# Nanobody variants against a Bacillales luciferase domain-containing protein

Target, a luciferase domain-containing protein from Bacillales: MKQSKRDFLMEQLLLWPGVTVQPHRFGGDEFVLDGKEIGHLHGDHLVDLMLTKPVRDRVVEAGLASPHHIYPDSGWVSVYLKTTEDVKQAIELLRMNYERIEKSRKA

Starting nanobody, numbered sequentially along the chain: EVQLVESGGGLVQPGRSLTLSCAASGSIFRYLLDGWYRQAPGKQRELVAAILLSRTGYADSVKGRFTISRDNAKNSIYLQMNSLRPEDTALYYCARMDVLYNSRLYWGQGTQVTVSS

All structures and binding effects were computed, not measured.

1. Under R30->M, A50->V and S103->L, the interface was predicted to become far weaker than in the starting design. Binder R30 had formed a salt bridge with target E99, while binder S103 had hydrogen-bonded to target T52 and rested against P54. The variant could not be placed reliably, so its contacts were unknown. Replacing polar groups with hydrophobic ones may have hurt, but no single edit could be blamed.

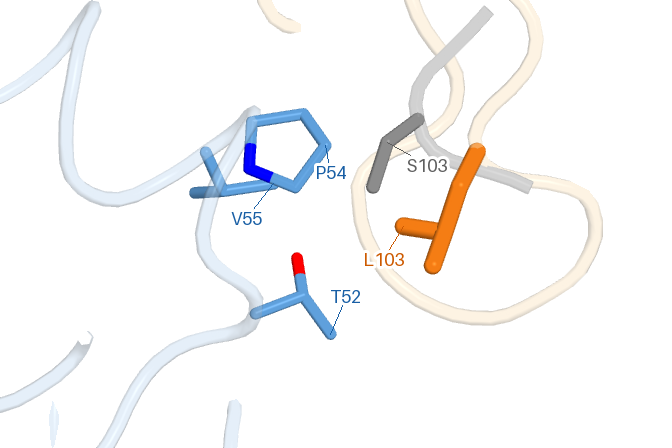
S103->L near target T52, P54 and V55, with the old side chain gray, the new one orange and target residues blue. These views use one predicted model apiece and draw its polar contacts as dashes; only those that persist from model to model count as bonds in the text.

2. Applied to the starting design, R55->G and V99->A favored binding in the prediction, and this variant became the current lead. In CDR2, glycine gave up the arginine's salt bridge to target D86 and its packing against Q89. In CDR3, alanine only grazed target V55 and M96, where valine had packed. Binder S103 also lost its contacts. These losses did not explain the gain.

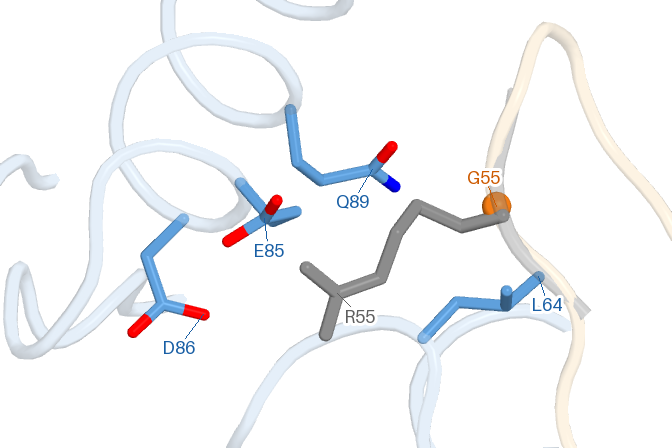
R55->G near target L64, E85, D86 and Q89.

3. For the variant with L53->Y and S54->D, predicted affinity declined relative to the current lead. Tyrosine lay against target E92 as leucine had. Binder S54, however, had made hydrogen bonds to E92, including through the backbone, and aspartate replaced them with a negative charge close to that glutamate. Repulsion was a likely cause, although the edits were not tested separately.

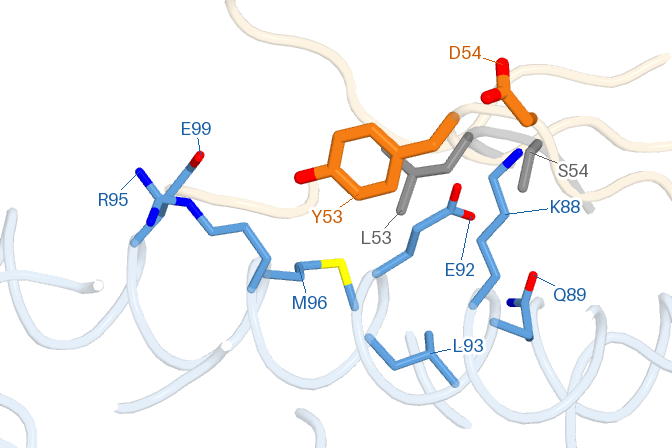
S54->D and L53->Y near target K88, Q89, E92 and L93.

4. With Y31->Q and T56->L applied, predicted binding was greatly reduced. Binder Y31 in CDR1 had packed against target M96 and E99 and hydrogen-bonded to E99, whereas glutamine made no lasting contact. Binder position 56 only brushed target L64 with either residue. In the framework, Y37 moved its hydrogen bond from target R58 to E61. Loss of the aromatic ring seemed the likeliest explanation, and neither edit was kept.

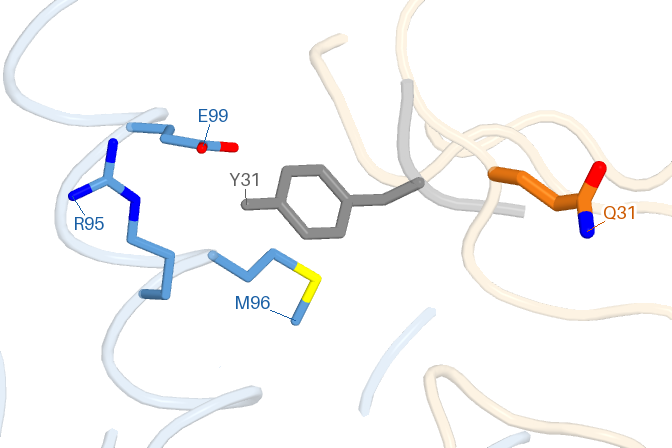
Y31->Q near target R95, M96 and E99.

5. The variant with L32->N, L33->Y and L100->M was predicted to be a stronger binder than the current lead, and replaced it. Binder Y33 kept the contact with target R58 and also reached L64. Binder M100 lay against target M96 and R100 as leucine had, and position 32 had no stable contact before or after. Elsewhere, binder S54 and Y101 gained packing on target K88 and R100, respectively, while binder Y37 lost its bond to R58 and M97 left P54. The ring's wider reach may have helped, but the gain belonged to the edits as a set.

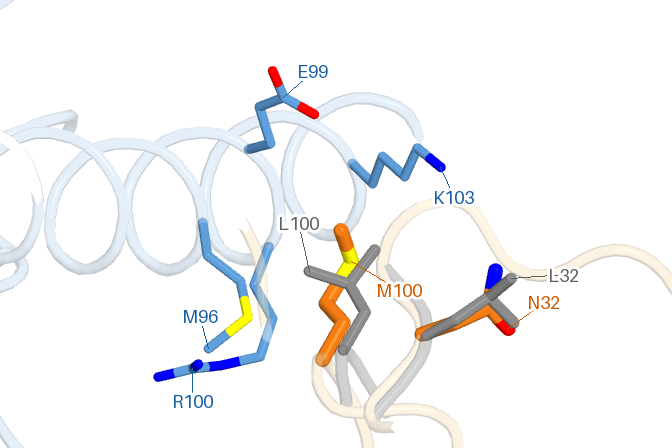
L100->M and L32->N, shown with target M96, E99, R100 and K103.

6. Under Y33->H, G55->L and L105->V, the modelled interface became far weaker. Histidine kept target R58 but no longer reached L64. Binder G55 had made a backbone hydrogen bond to target Q89 in the current lead, and leucine exchanged it for packing on L64, Q89 and L93. Binder position 105 remained marginal. The added hydrophobic contact apparently did not make up for what was lost, and the edits were dropped.

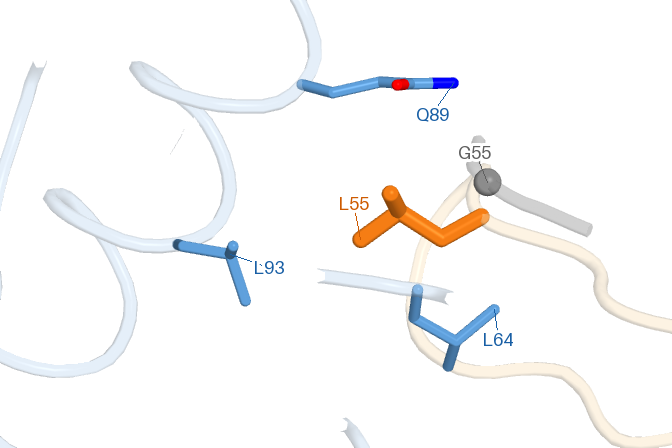
G55->L near target L64, Q89 and L93.

7. Applied to the current lead, L53->V and G57->T strongly disfavored binding in the prediction. Binder L53 had rested on target E92 and L93, and G57 had lightly touched target A62 and L64. No dependable bound arrangement emerged. Valine may have been too short to replace leucine, or the beta-branched residues may have distorted CDR2.

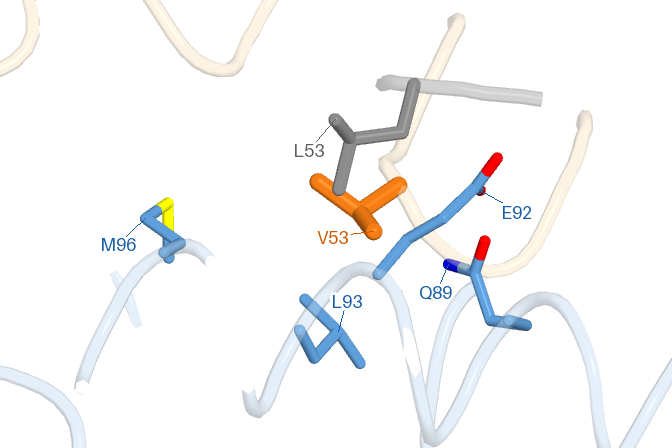
L53->V, overlaid on the current lead's pose, near target Q89, E92, L93 and M96.

8. For the L52->G variant, computed affinity declined sharply. Binder L52 had made only glancing contact with target V59, L64, Q89 and L93, yet without its side chain the complex could not be modelled with confidence. Such light contacts hardly explained the loss. The leucine may have supported the shape of CDR2, which flexible glycine would do poorly.

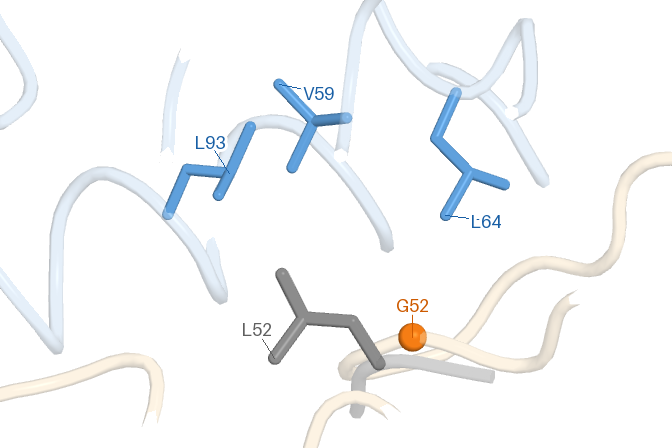
L52->G near target V59, L64 and L93.

9. With Y31->H and L52->W applied, binding was expected to be greatly reduced. Histidine retained the hydrogen bond to target E99 and the contact with M96, but no longer packed against E99. Tryptophan spread over target L51, V59, L64, L93 and M96, while binder S54 and Y101 lost their packing on target K88 and R100. The bulky ring may have shifted the fit, or the smaller ring at position 31 may have cost more than tryptophan added.

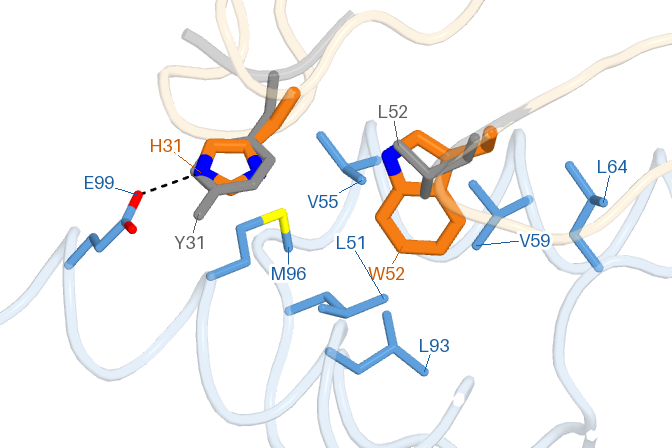
L52->W and Y31->H near target L51, V59, L64, L93, M96 and E99.

10. The M100->N variant was about the same as the current lead in predicted binding, and was not carried forward. Asparagine preserved the packing against target M96 and R100 and added a hydrogen bond to R100. That bond brought no evident benefit, perhaps because it only repaid the cost of taking the polar groups out of water.

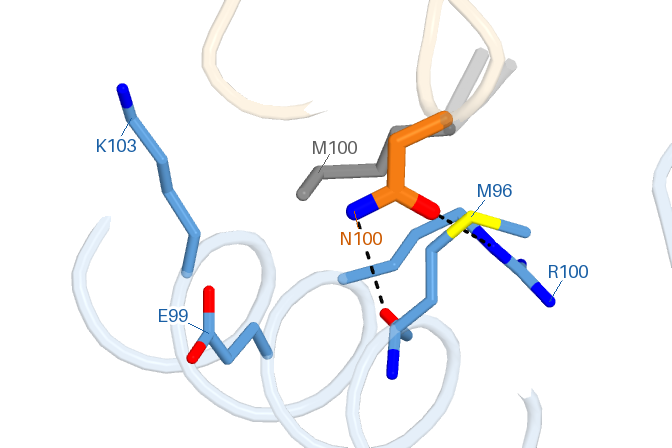
M100->N near target M96, E99, R100 and K103.

11. Under Y33->E, L53->R and N102->S, the interface was predicted to become far weaker. In the current lead, binder Y33 had covered target R58 and L64, binder L53 had met target E92 and L93, and binder N102 had lain against target T52 and P54. Although the new charges might have paired with R58 and E92, the variant had no trustworthy placement. These sites may have depended more on nonpolar packing than on charge matching.

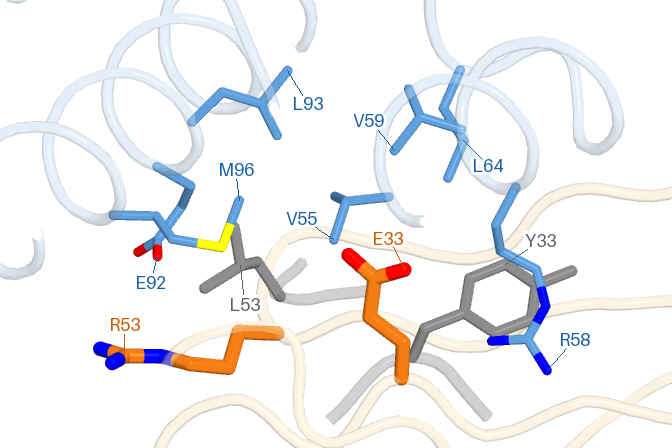
Y33->E and L53->R near target R58, L64, E92 and L93.

12. Applied to the current lead, A50->K was computed to disfavor binding heavily. The small CDR2 alanine had just reached target A62 and L64, and the lysine variant gave no convincing complex. A long, charged side chain probably found too little room beside those nonpolar residues.

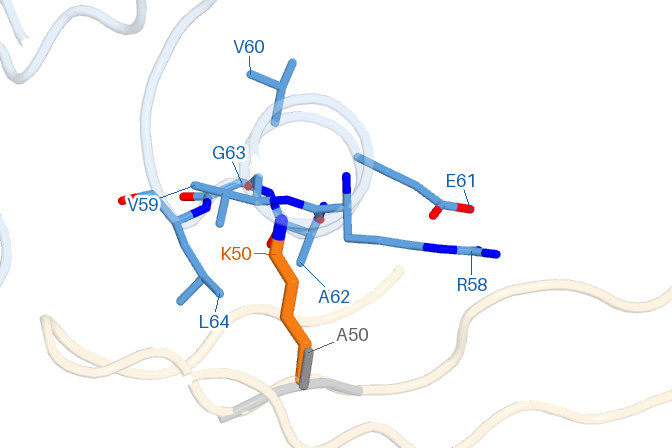
A50->K, overlaid on the current lead's pose, near target R58, E61, A62 and L64.

13. For the variant with Y31->I, S54->T and G57->R, predicted affinity fell steeply. Its position on the target was uncertain, so only the old contacts offered clues. Isoleucine could not supply the tyrosine's hydrogen bond to target E99. Threonine added a methyl group where serine had bonded to target E92, and arginine added bulk and charge near target A62 and L64. Any of these could have contributed.

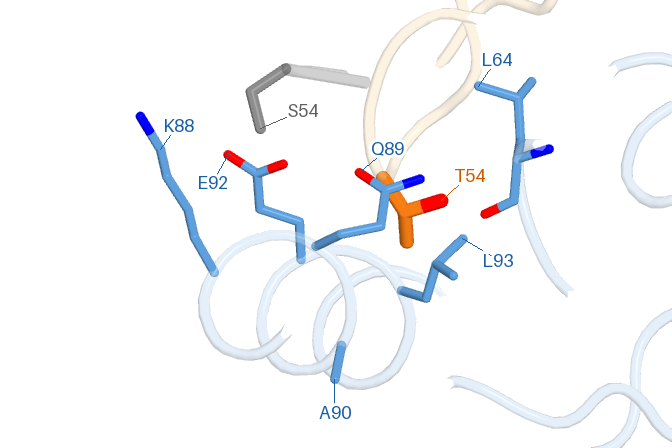
S54->T, overlaid on the current lead's pose, near target K88, Q89, E92 and L93.

14. With Y33->K and L53->V applied, modelled binding was greatly reduced. No reliable complex was obtained. Lysine replaced a ring that had lain against target R58 with a charge likely to repel it, and valine shortened the side chain facing target E92 and L93. L53->V had also appeared in variant 7, but its own effect was isolated in neither.

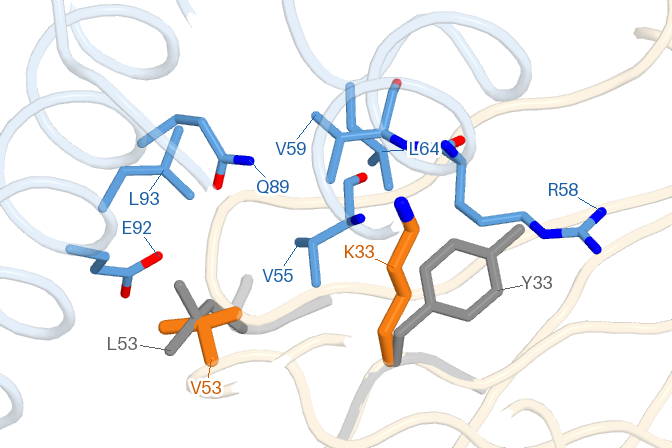
L53->V and Y33->K, overlaid on the current lead's pose, near target R58, L64, E92 and L93.

15. The variant with R30->L, Y31->W and T56->N was predicted to be a weaker binder than the current lead. Leucine lost the salt bridge to target E99. Tryptophan preserved the tyrosine's contacts, including the hydrogen bond, and also reached target R95. Binder position 56 stayed peripheral, while binder Y33 lost its packing on target L64. The missing salt bridge was a plausible cause, although a cost from the larger ring could not be excluded.

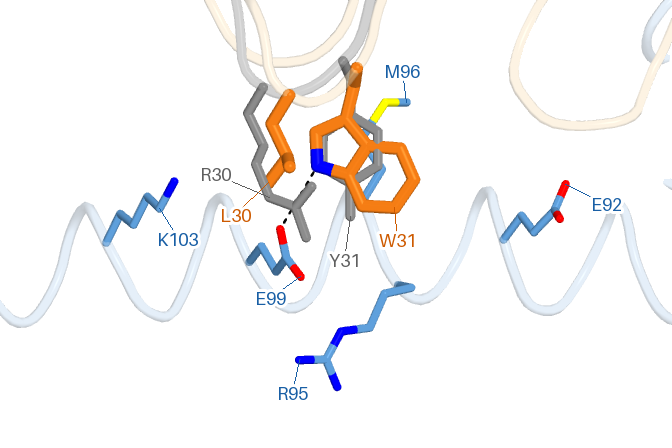
Y31->W and R30->L near target R95, M96, E99 and K103.

16. Under G55->D, the predicted interface became stronger, and this variant became the current lead. Glycine had offered a backbone hydrogen bond to target Q89. Aspartate also hydrogen-bonded to Q89, and added packing against it and L64. Binder M97 regained target P54, while binder S54 lost target K88. Considered alongside the arginine and leucine tried here, this single edit suggested that the site suited a short polar side chain able to bond to Q89.

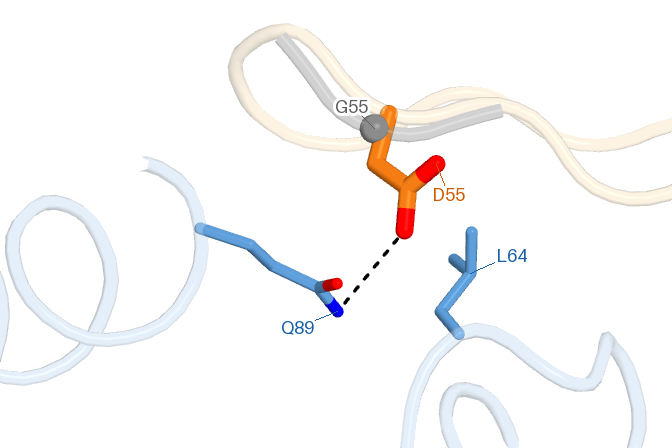
G55->D near target L64 and Q89.

The best design was variant 16, which was predicted to bind far better than the starting nanobody. It carried L32->N, L33->Y, R55->D (by way of glycine), V99->A and L100->M.

Final sequence: EVQLVESGGGLVQPGRSLTLSCAASGSIFRYNYDGWYRQAPGKQRELVAAILLSDTGYADSVKGRFTISRDNAKNSIYLQMNSLRPEDTALYYCARMDAMYNSRLYWGQGTQVTVSS

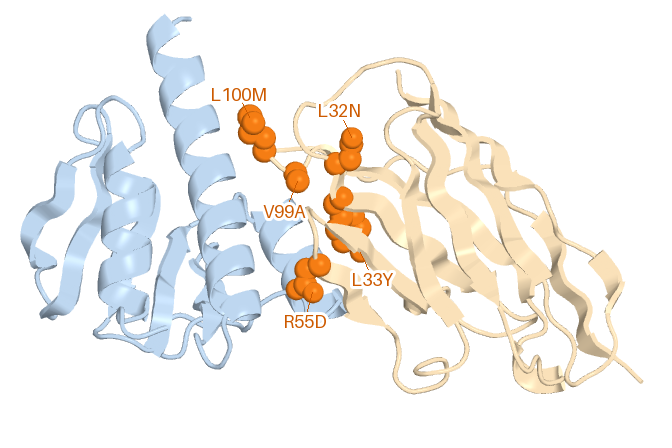
The final complex, with the target pale blue, the binder pale orange and side chains that differ from the start as orange spheres.

Against this target, the predictions favored a CDR1 with arginine at 30 to pair with target E99, tyrosine at 31 to cover target M96 and bond to E99, and tyrosine at 33 against target R58. In CDR2 they favored a small residue at 50, leucine at 52, leucine at 53 against target E92 and L93, serine at 54 bonding to E92, and aspartate at 55 bonding to target Q89. Among these, only positions 50, 52 and 55 were tested by single edits, so the other preferences were less certain.

Packing completed the modelled interface. Framework L47 met target E61 and A62, and CDR3 M97 met target P54, V55 and R58. Binder residues 99 to 101 lay along the target helix bearing M96 and R100, with methionine or asparagine serving about equally at binder position 100.

The predictions disfavored lysine at binder position 50 and glycine at 52. They also went against variants that put an acid at 54, a charge at 33 or 53, or a large ring at 52, and those that removed the arginine at 30 or the tyrosine at 31. Extra contact alone did not reliably improve predicted binding.